# Mutating an antibody Fv against a HicA family toxin

The target is a bacterial HicA family toxin from a type II toxin-antitoxin system.

Target sequence: MTADQVIDLLVARLVRDKGGTKHQWRKRIGPVRLYSLATHPHCNWAVNPVGTRLEMEAIERLIDDLRISHPIIATER

Starting Fv, numbered sequentially along its heavy (H:) and light (L:) chains: VH: QVQLVQSGAEVKKPGSSVKVSCKASGYTFTRHYINWVRQAPGQGLEWMGRVYAGDGDIDYAEKFKKRVTITADKSTSTAYMELSSLRSEDTAVYYCARESKETDGLDYWGQGTLVTVSS VL: EIVLTQSPDFQSVTPKEKVTITCSANSAIEVVYWYQQKPDQSPKLWVHGTSNLASGVPSRFSGSGSGTDFTLTINSLEAEDAATYYCHHDGDNSATFGGGTKVEIK

Predicted structure:
């Protein structure tokens, strides 16, 4: 799974569950930050979402689940 | 580096259609929105719509929604904007612009395509 | 629908003087973007996220504002700054530009 695939999954789920547009949710999620496996061997990625409190909570809940199931992701190509 | 190269100038008659192309290079085309913005002579910038090249997700400006079709061809890394039922007030320079993933701004613009609508 | 109103439409300013351009929204928005356009050129991203200068933009430029009122400021006008400046709102399913402010050297 790549960083872009993570974003695509989140966006599809958020539109399905919360409504709005894909463009809206891509903006709220922002870029995926990738870390070195040397310093972050257990989970090598994070996001810093923006938006209303409810929007950020919805994103963070899905991110928490996804970091558990896919803690290590590949660089985008 | 990042480039957006548009098709050449066109002269059209009222009632016809125009399709402007925007060929992208130097980045991953499928991971950015392409926006279309026009500018009539001596006038300001007017947003027309955008497409996400990866899945074809589209937003149209309400003013143009019934006359504009925006598409992206992943195999050629080319976005298209087609405007139908042309009128003289559609005479403008048409720009494509890439939306930045980092800043959300329109960070790279095509050179513009002059479309002239006259009888 | 968000409407952006820029003021003034035009200003002619003595070199080294301060330029202030305003952008007012008809309802509260979170951020604006600013674009610079010179004659016969494509627009250039100038400011993003209200206050962050795009790459290569001189430090004499600054952006500020919140709610409905936003400004672009040129602290000391240089000849190369003569251009038209547009504010822009990138909304959830639509986007819009202000009408533009043309800045000339007096």
């Amino acid at each position: 799974m790549t960083a872009d695939q993570v974003i695509d999954l989140l966006v599809a789920r958020l539109v399905r569950d919360k409504g709005g547009t894909k463009h809206q949710w891509r903006k709220r999620i922002g870029p995926v930050r990738l870390y070195s496996l040397a310093t972050h061997p257990h989970c090598n990625w994070a996001v810093n979402p923006v938006g209303t409190r409810l929007e950020m909570e919805a994103i963070e809940r899905l991110i928490d689940d996804l970091r558990i199931s896919h803690p290590i992701i590949a660089t985008e190509r | 580096q990042v480039q957006l190269v548009q098709s050449g100038a066109e002269v059209k008659k009222p009632g016809s259609s125009v399709k402007v192309s925007c060929k992208a290079s130097g980045y991953t085309f499928t991971r950015h929105y392409i926006n279309w913005v026009r500018q009539a002579p001596g006038q300001g910038l007017e947003w027309m719509g955008r497409v996400y090249a990866g899945d074809g997700d589209i937003d149209y400006a309400e003013k143009f929604k019934k006359r504009v079709t925006i598409t992206a061809d992943k195999s050629t890394s080319t976005a298209y904007m087609e405007l139908s039922s042309l009128r003289s007030e559609d005479t403008a320079v048409y720009y494509c612009a890439r939306e930045s993933k980092e800043t959300d701004g329109l960070d790279y613009w095509g050179q513009g395509t002059l479309v002239t609508v006259s009888s | 629908e968000i409407v952006l109103t820029q003021s003034p439409d035009f200003q002619s300013v003595t070199p080294k003087e301060k330029v202030t351009i305003t952008c007012s929204a008809n309802s509260a928005i979170e951020v604006v973007y600013w674009y610079q356009q010179k004659p016969d050129q494509s627009p250039k991203l100038w400011v993003h996220g209200t206050s962050n200068l795009a790459s290569g933009v001189p430090s004499r430029f600054s952006g500020s504002g919140s709610g409905t009122d936003f400004t672009l400021t040129i602290n000391s006008l240089e000849a190369e700054d003569a251009a038209t400046y547009y504010c822009h709102h990138d909304g959830d399913n639509s986007a819009t530009f202000g009408g533009g402010t043309k800045v000339e050297i007096k």

All structures and outcomes here are model predictions, and none has been tested experimentally.

## H:R31H + H:Y33T

With H:R31H + H:Y33T, predicted affinity falls far below that of the starting design. In that design, H:R31 forms salt bridges with the target's D4 and E76 (target residues carry no prefix), while H:Y33 rests against H23 and R26 and hydrogen-bonds to the H23 backbone. The mutant cannot be placed reliably, so its contacts are unknown.

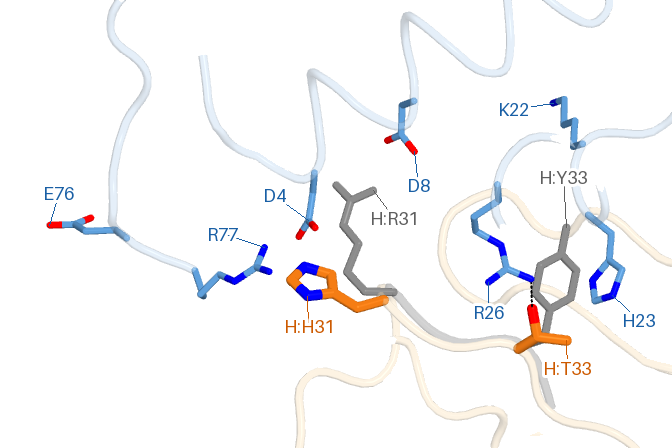
H:R31H + H:Y33T near target D4, H23, R26 and E76, with old side chains gray, new ones orange and target residues blue. Here and below, any dashes link polar atoms that lie close in one sampled model; the description keeps to bonds found in a majority of the models.

## H:R31L + H:D104N

Per the model, H:R31L + H:D104N probably leaves target recognition intact. In CDR-H1, leucine still touches D4 but cannot form salt bridges, and in CDR-H3, asparagine keeps aspartate's contact with K27. L:G91 gains a backbone hydrogen bond to H23. The charge at H:31 seems dispensable here, but the starting design remains the current lead.

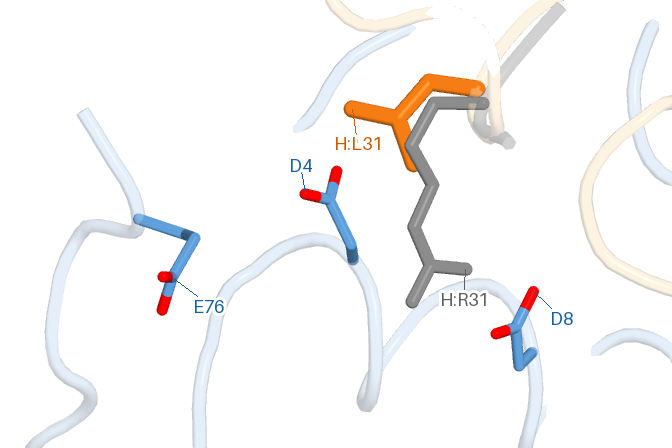
H:R31L with target D4, D8 and E76.

## H:D59E + H:D104H

For H:D59E + H:D104H, predicted binding is higher. In CDR-H2, H:D59 only grazed H23, whereas the longer glutamate reaches T21. Histidine at H:104 lies against R26 as well as K27. The added contact may outweigh a lost backbone hydrogen bond between L:D92 and T21. Both mutations enter the current lead.

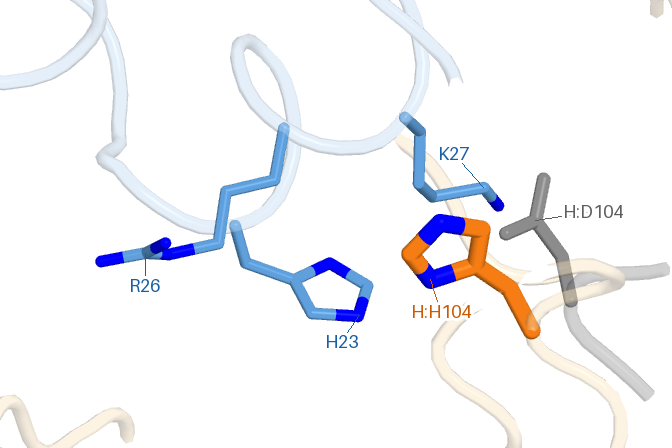
H:D104H with target H23, R26 and K27.

## H:E59D + H:H104I

The binder carrying H:E59D + H:H104I is predicted to underperform the current lead. Aspartate only skims T21 and H23, and isoleucine touches K27 but loses R26. L:D90 gains a salt bridge to K27 and L:D92 regains its bond to T21, apparently without making up the difference.

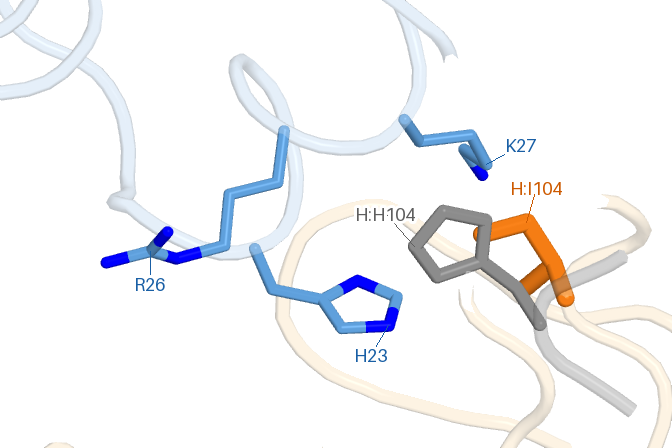
H:H104I with target H23, R26 and K27.

## H:Y52H + L:V31P

The H:Y52H + L:V31P mutant matches the current lead in predicted affinity and is not kept. Histidine takes over tyrosine's contact with R26, plausibly because either flat ring can lie against arginine. Neither residue at L:31 engages the target. H:Y33 gains a hydrogen bond to R26, while H:D55 sits near the like-charged D8.

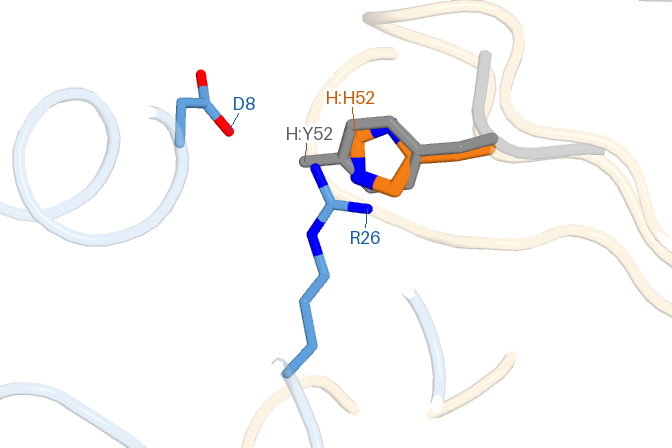
H:Y52H with target D8 and R26.

## H:E99P + L:A95L

Per the model, H:E99P + L:A95L probably impairs recognition severely. H:E99 in CDR-H3 touches and hydrogen-bonds to H23, and proline does neither. L:95 stays off the target, but nearby contacts shift, and L:D92 loses its salt bridge with R28. Leaving H23 without its acidic partner is a plausible cause, though either mutation could distort its loop.

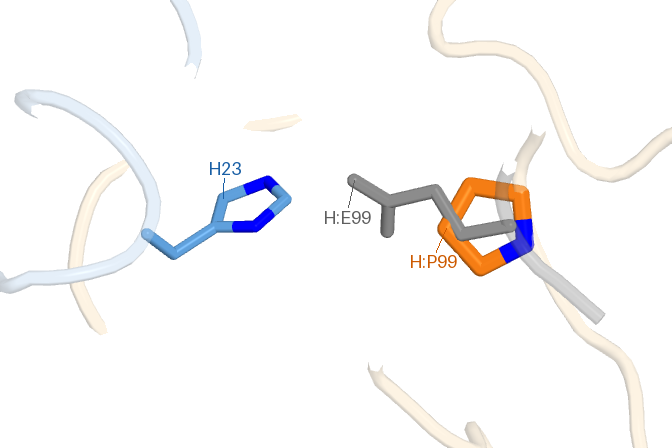
H:E99P with target H23.

## H:E59D + H:H104G

For H:E59D + H:H104G, computed binding is lower. The shorter acid again has only glancing contact with T21 and H23, and glycine gives up histidine's contacts with R26 and K27. L:D92 recovers its backbone bond to T21, but both gains in contact from H:D59E + H:D104H are gone.

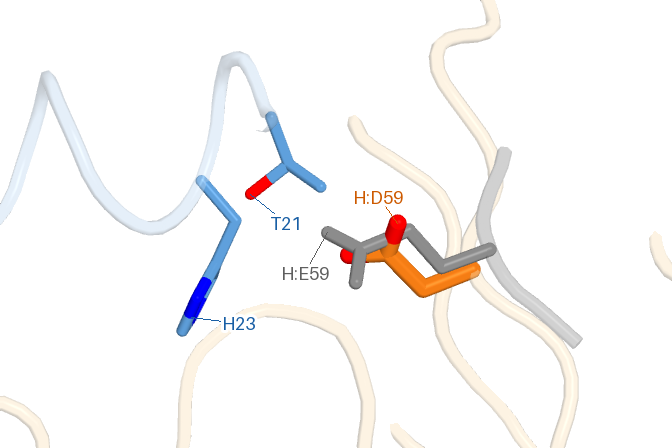
H:E59D with target T21 and H23.

## H:Y33A + L:G91R

Carrying H:Y33A + L:G91R, the binder is expected to fall far short of the current lead. Alanine loses tyrosine's hydrogen bond to the H23 backbone and its contacts with H23 and R26. In CDR-L3, glycine's backbone bond to Q24 gives way to an arginine that hardly reaches that residue. Either loss could be responsible.

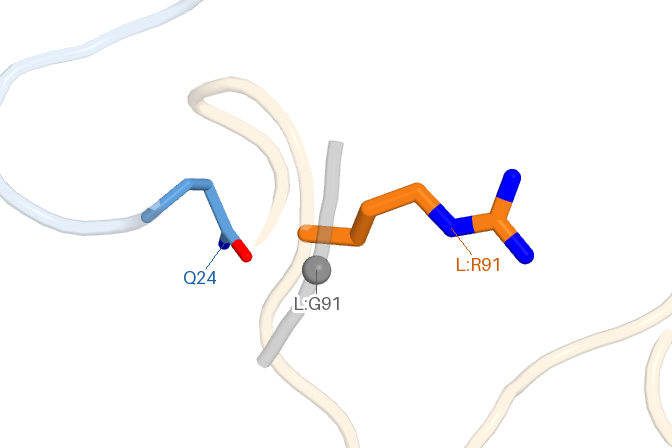
L:G91R with target Q24.

## H:Y52L + H:D55F

The H:Y52L + H:D55F mutant has sharply decreased predicted affinity. Leucine still touches R26, though without a ring. Phenylalanine trades aspartate's salt bridge with K22 for contact with D8, a charged neighbor poorly suited to a nonpolar ring. H:D57 picks up salt bridges to K22 and R26, apparently too little to compensate.

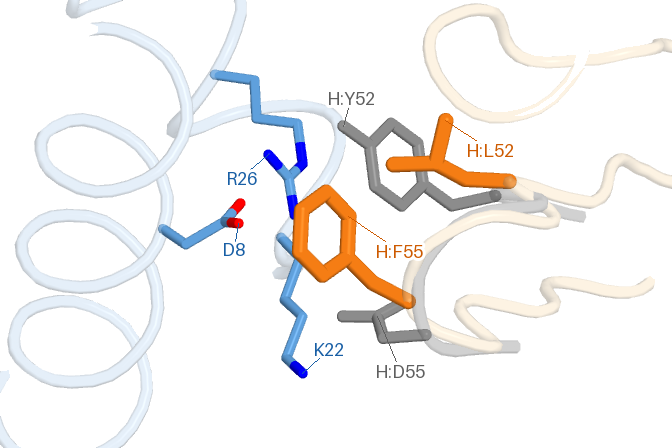
H:Y52L + H:D55F with target D8, K22 and R26.

## H:Y33W + H:E59V

Per the model, H:Y33W + H:E59V probably does great harm to recognition. The mutations replace the tyrosine holding H23 and R26 and the glutamate touching T21, and no dependable binding arrangement emerges. Every mutant lacking H:Y33 has fared badly, which suggests that size alone cannot replace its ring and hydroxyl, though each carried a second change.

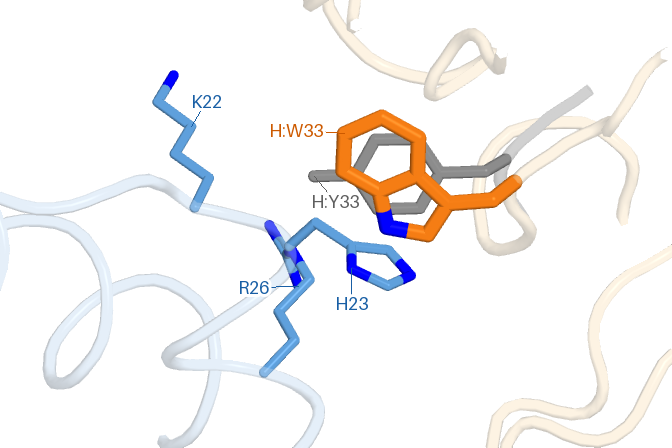
H:Y33W with target K22, H23 and R26.

## H:R31W + H:E99N

For H:R31W + H:E99N, predicted binding is much lower. In the current lead, H:R31 pairs with D4 and D8, and H:E99 bonds to H23. The mutant's position is too uncertain to read contacts from. Since leucine was tolerated at H:31, tryptophan's bulk or the loss of H:E99 seems a likelier cause than the missing positive charge.

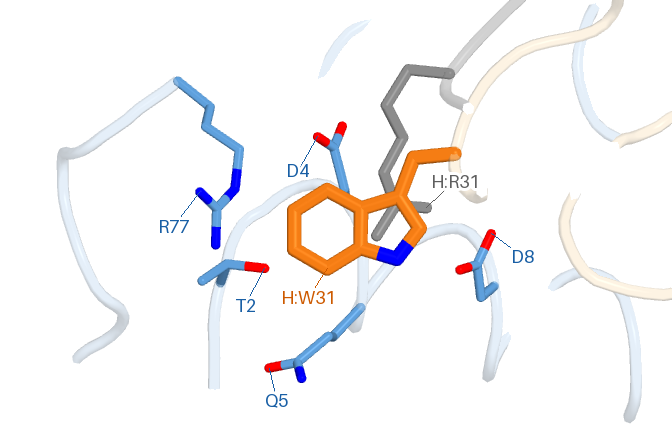
H:R31W with target D4, Q5 and D8.

## H:E59D + L:E30Q

The binder with H:E59D + L:E30Q is modelled as a match for the current lead, which stays. Aspartate again loosens the T21 contact, and neither residue at L:30 in CDR-L1 holds the target. Unless glutamine masks a loss, H:59 matters little, which points to H:104 in the earlier pairs.

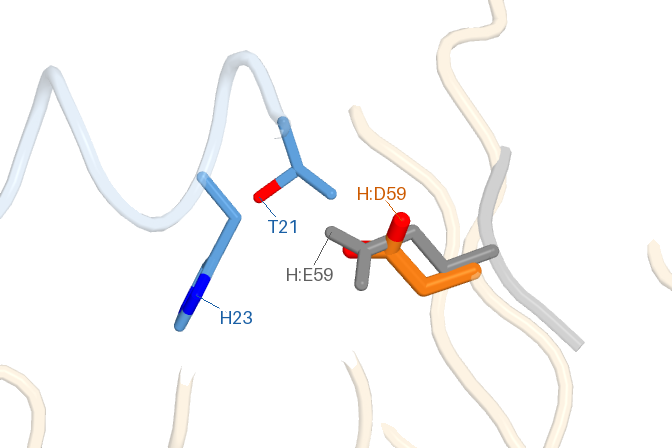
H:E59D with target T21 and H23.

## H:R50F + L:Y33Q

With H:R50F + L:Y33Q, predicted affinity stays about level. Phenylalanine keeps arginine's contact with H23 without the hydrogen bond, and glutamine drops tyrosine's faint contact with K27. H:E59 leaves T21, but H:Y33 bonds to R26 and L:D90 forms a salt bridge with K27, perhaps balancing the losses. Neither mutation is kept.

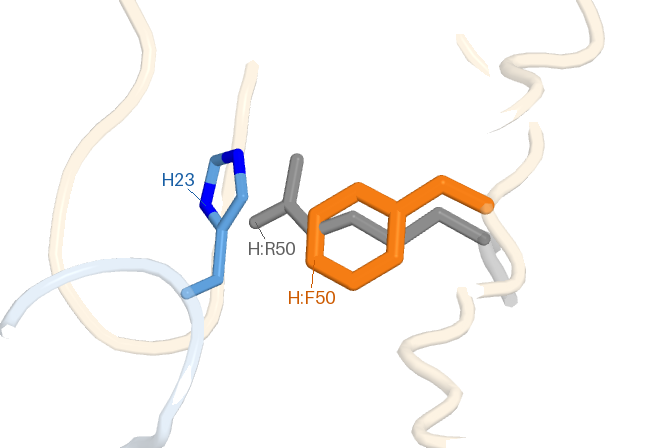
H:R50F with target H23.

## H:R31F + L:D90A

Per the model, H:R31F + L:D90A probably weakens recognition greatly. Phenylalanine loses arginine's hold on D4 and D8. L:D90 had a backbone hydrogen bond to K27, whereas alanine merely brushes G20 and T21. The whole Fv sits differently on the target, so neither mutation can be singled out.

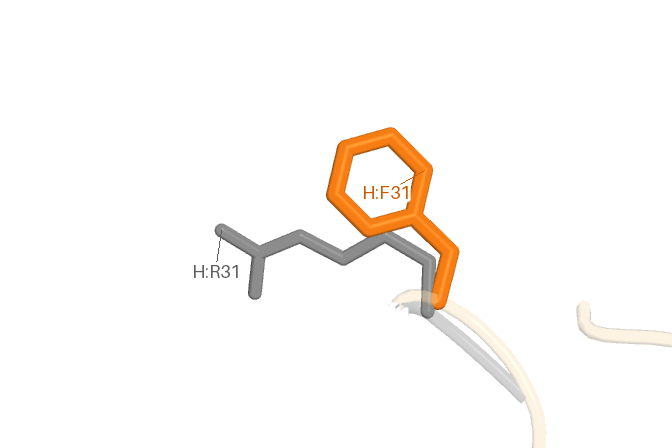
H:R31F, with the old binder overlaid on the new pose and no target residue close enough to draw.

## H:H104G + L:E30K

For H:H104G + L:E30K, predicted binding is higher. Glycine exchanges histidine's contacts with R26 and K27 for a backbone hydrogen bond to K27. Lysine just reaches G51 and T52, where glutamate had no lasting contact. L:Y33 now bonds to K27, and L:D90 touches H23 and bonds to Q24, although its backbone bond to K27 and the L:D92 salt bridge with R28 disappear.

The same glycine fared worse alongside H:E59D, so the benefit seems to depend on its surroundings, perhaps through a resettling of the light chain. Both mutations join the current lead.

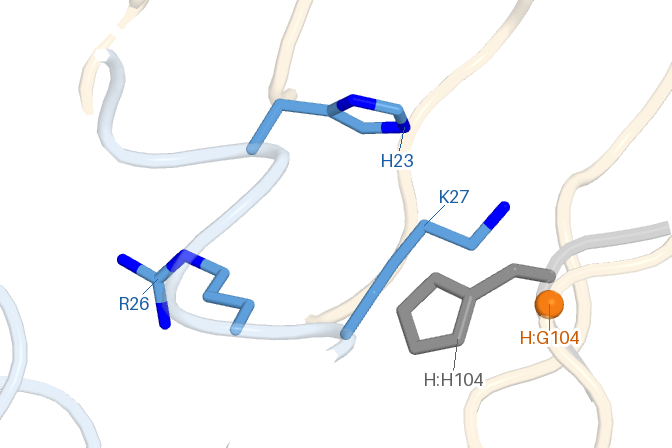
H:H104G with target H23, R26 and K27.

## L:Y33S + L:N93L

Carrying L:Y33S + L:N93L, the binder is predicted to trail the current lead by a wide margin. Serine loses tyrosine's hydrogen bond to K27, and leucine loses asparagine's slight contact with T21. L:D90 and L:D92 regain their earlier bonds to K27 and R28, but L:D90 lets go of H23 and Q24. L:Y33 was replaceable when it only grazed K27, so it may matter more once bonded there.

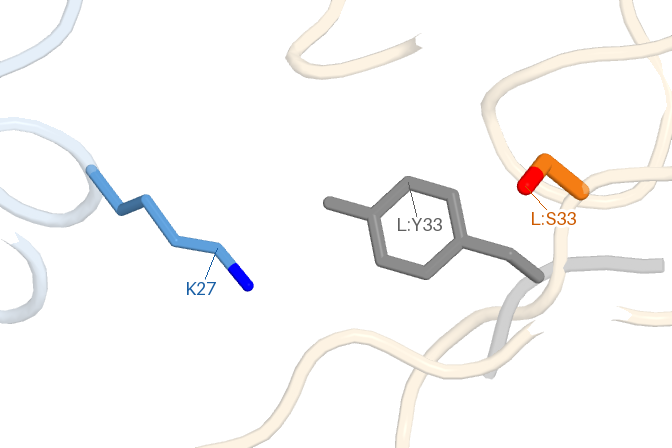
L:Y33S with target K27.

## What this target wants from a binder

The best design carries H:D59E + H:D104G + L:E30K relative to the start. Its predicted binding is far better, and its interface is modelled with confidence.

Final Fv: VH: QVQLVQSGAEVKKPGSSVKVSCKASGYTFTRHYINWVRQAPGQGLEWMGRVYAGDGDIEYAEKFKKRVTITADKSTSTAYMELSSLRSEDTAVYYCARESKETGGLDYWGQGTLVTVSS VL: EIVLTQSPDFQSVTPKEKVTITCSANSAIKVVYWYQQKPDQSPKLWVHGTSNLASGVPSRFSGSGSGTDFTLTINSLEAEDAATYYCHHDGDNSATFGGGTKVEIK

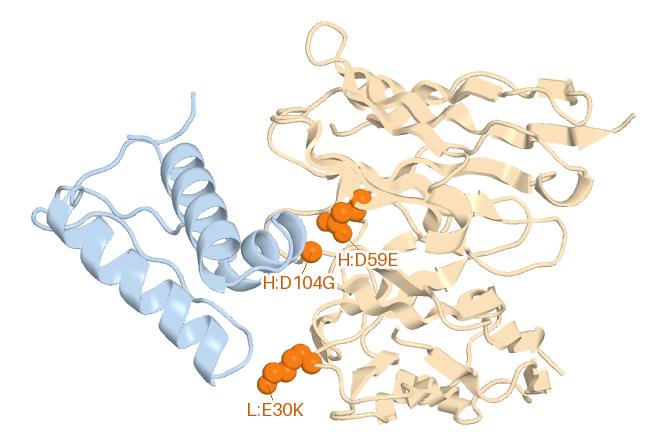
The final complex, with the target pale blue, the binder pale orange and side chains that differ from the start as orange spheres.

The predictions favor surrounding H23 with tyrosine at H:33 to reach its backbone, glutamate at H:99 to hydrogen-bond with it, and arginine or possibly phenylalanine at H:50. For the basic residues nearby, they favor an acid at H:55 facing K22 and a ring at H:52 against R26. The acidic D4 and D8 are met by H:R31, with H:K101 also pairing with D4, although leucine is tolerated at H:31.

Around K27 and Q24, the preferred combination is glycine at H:104, tyrosine at L:33 and aspartate at L:90, in a design that also has L:K30 and H:E59. L:D92 adds hydrogen bonds to T21.

The predictions argue against replacing H:Y33 or H:E99, putting rings at H:31 or H:55, disturbing L:D90 or L:G91, and shrinking L:Y33 once it bonds to K27. Every mutant changed two positions, so these preferences for single residues remain inferences.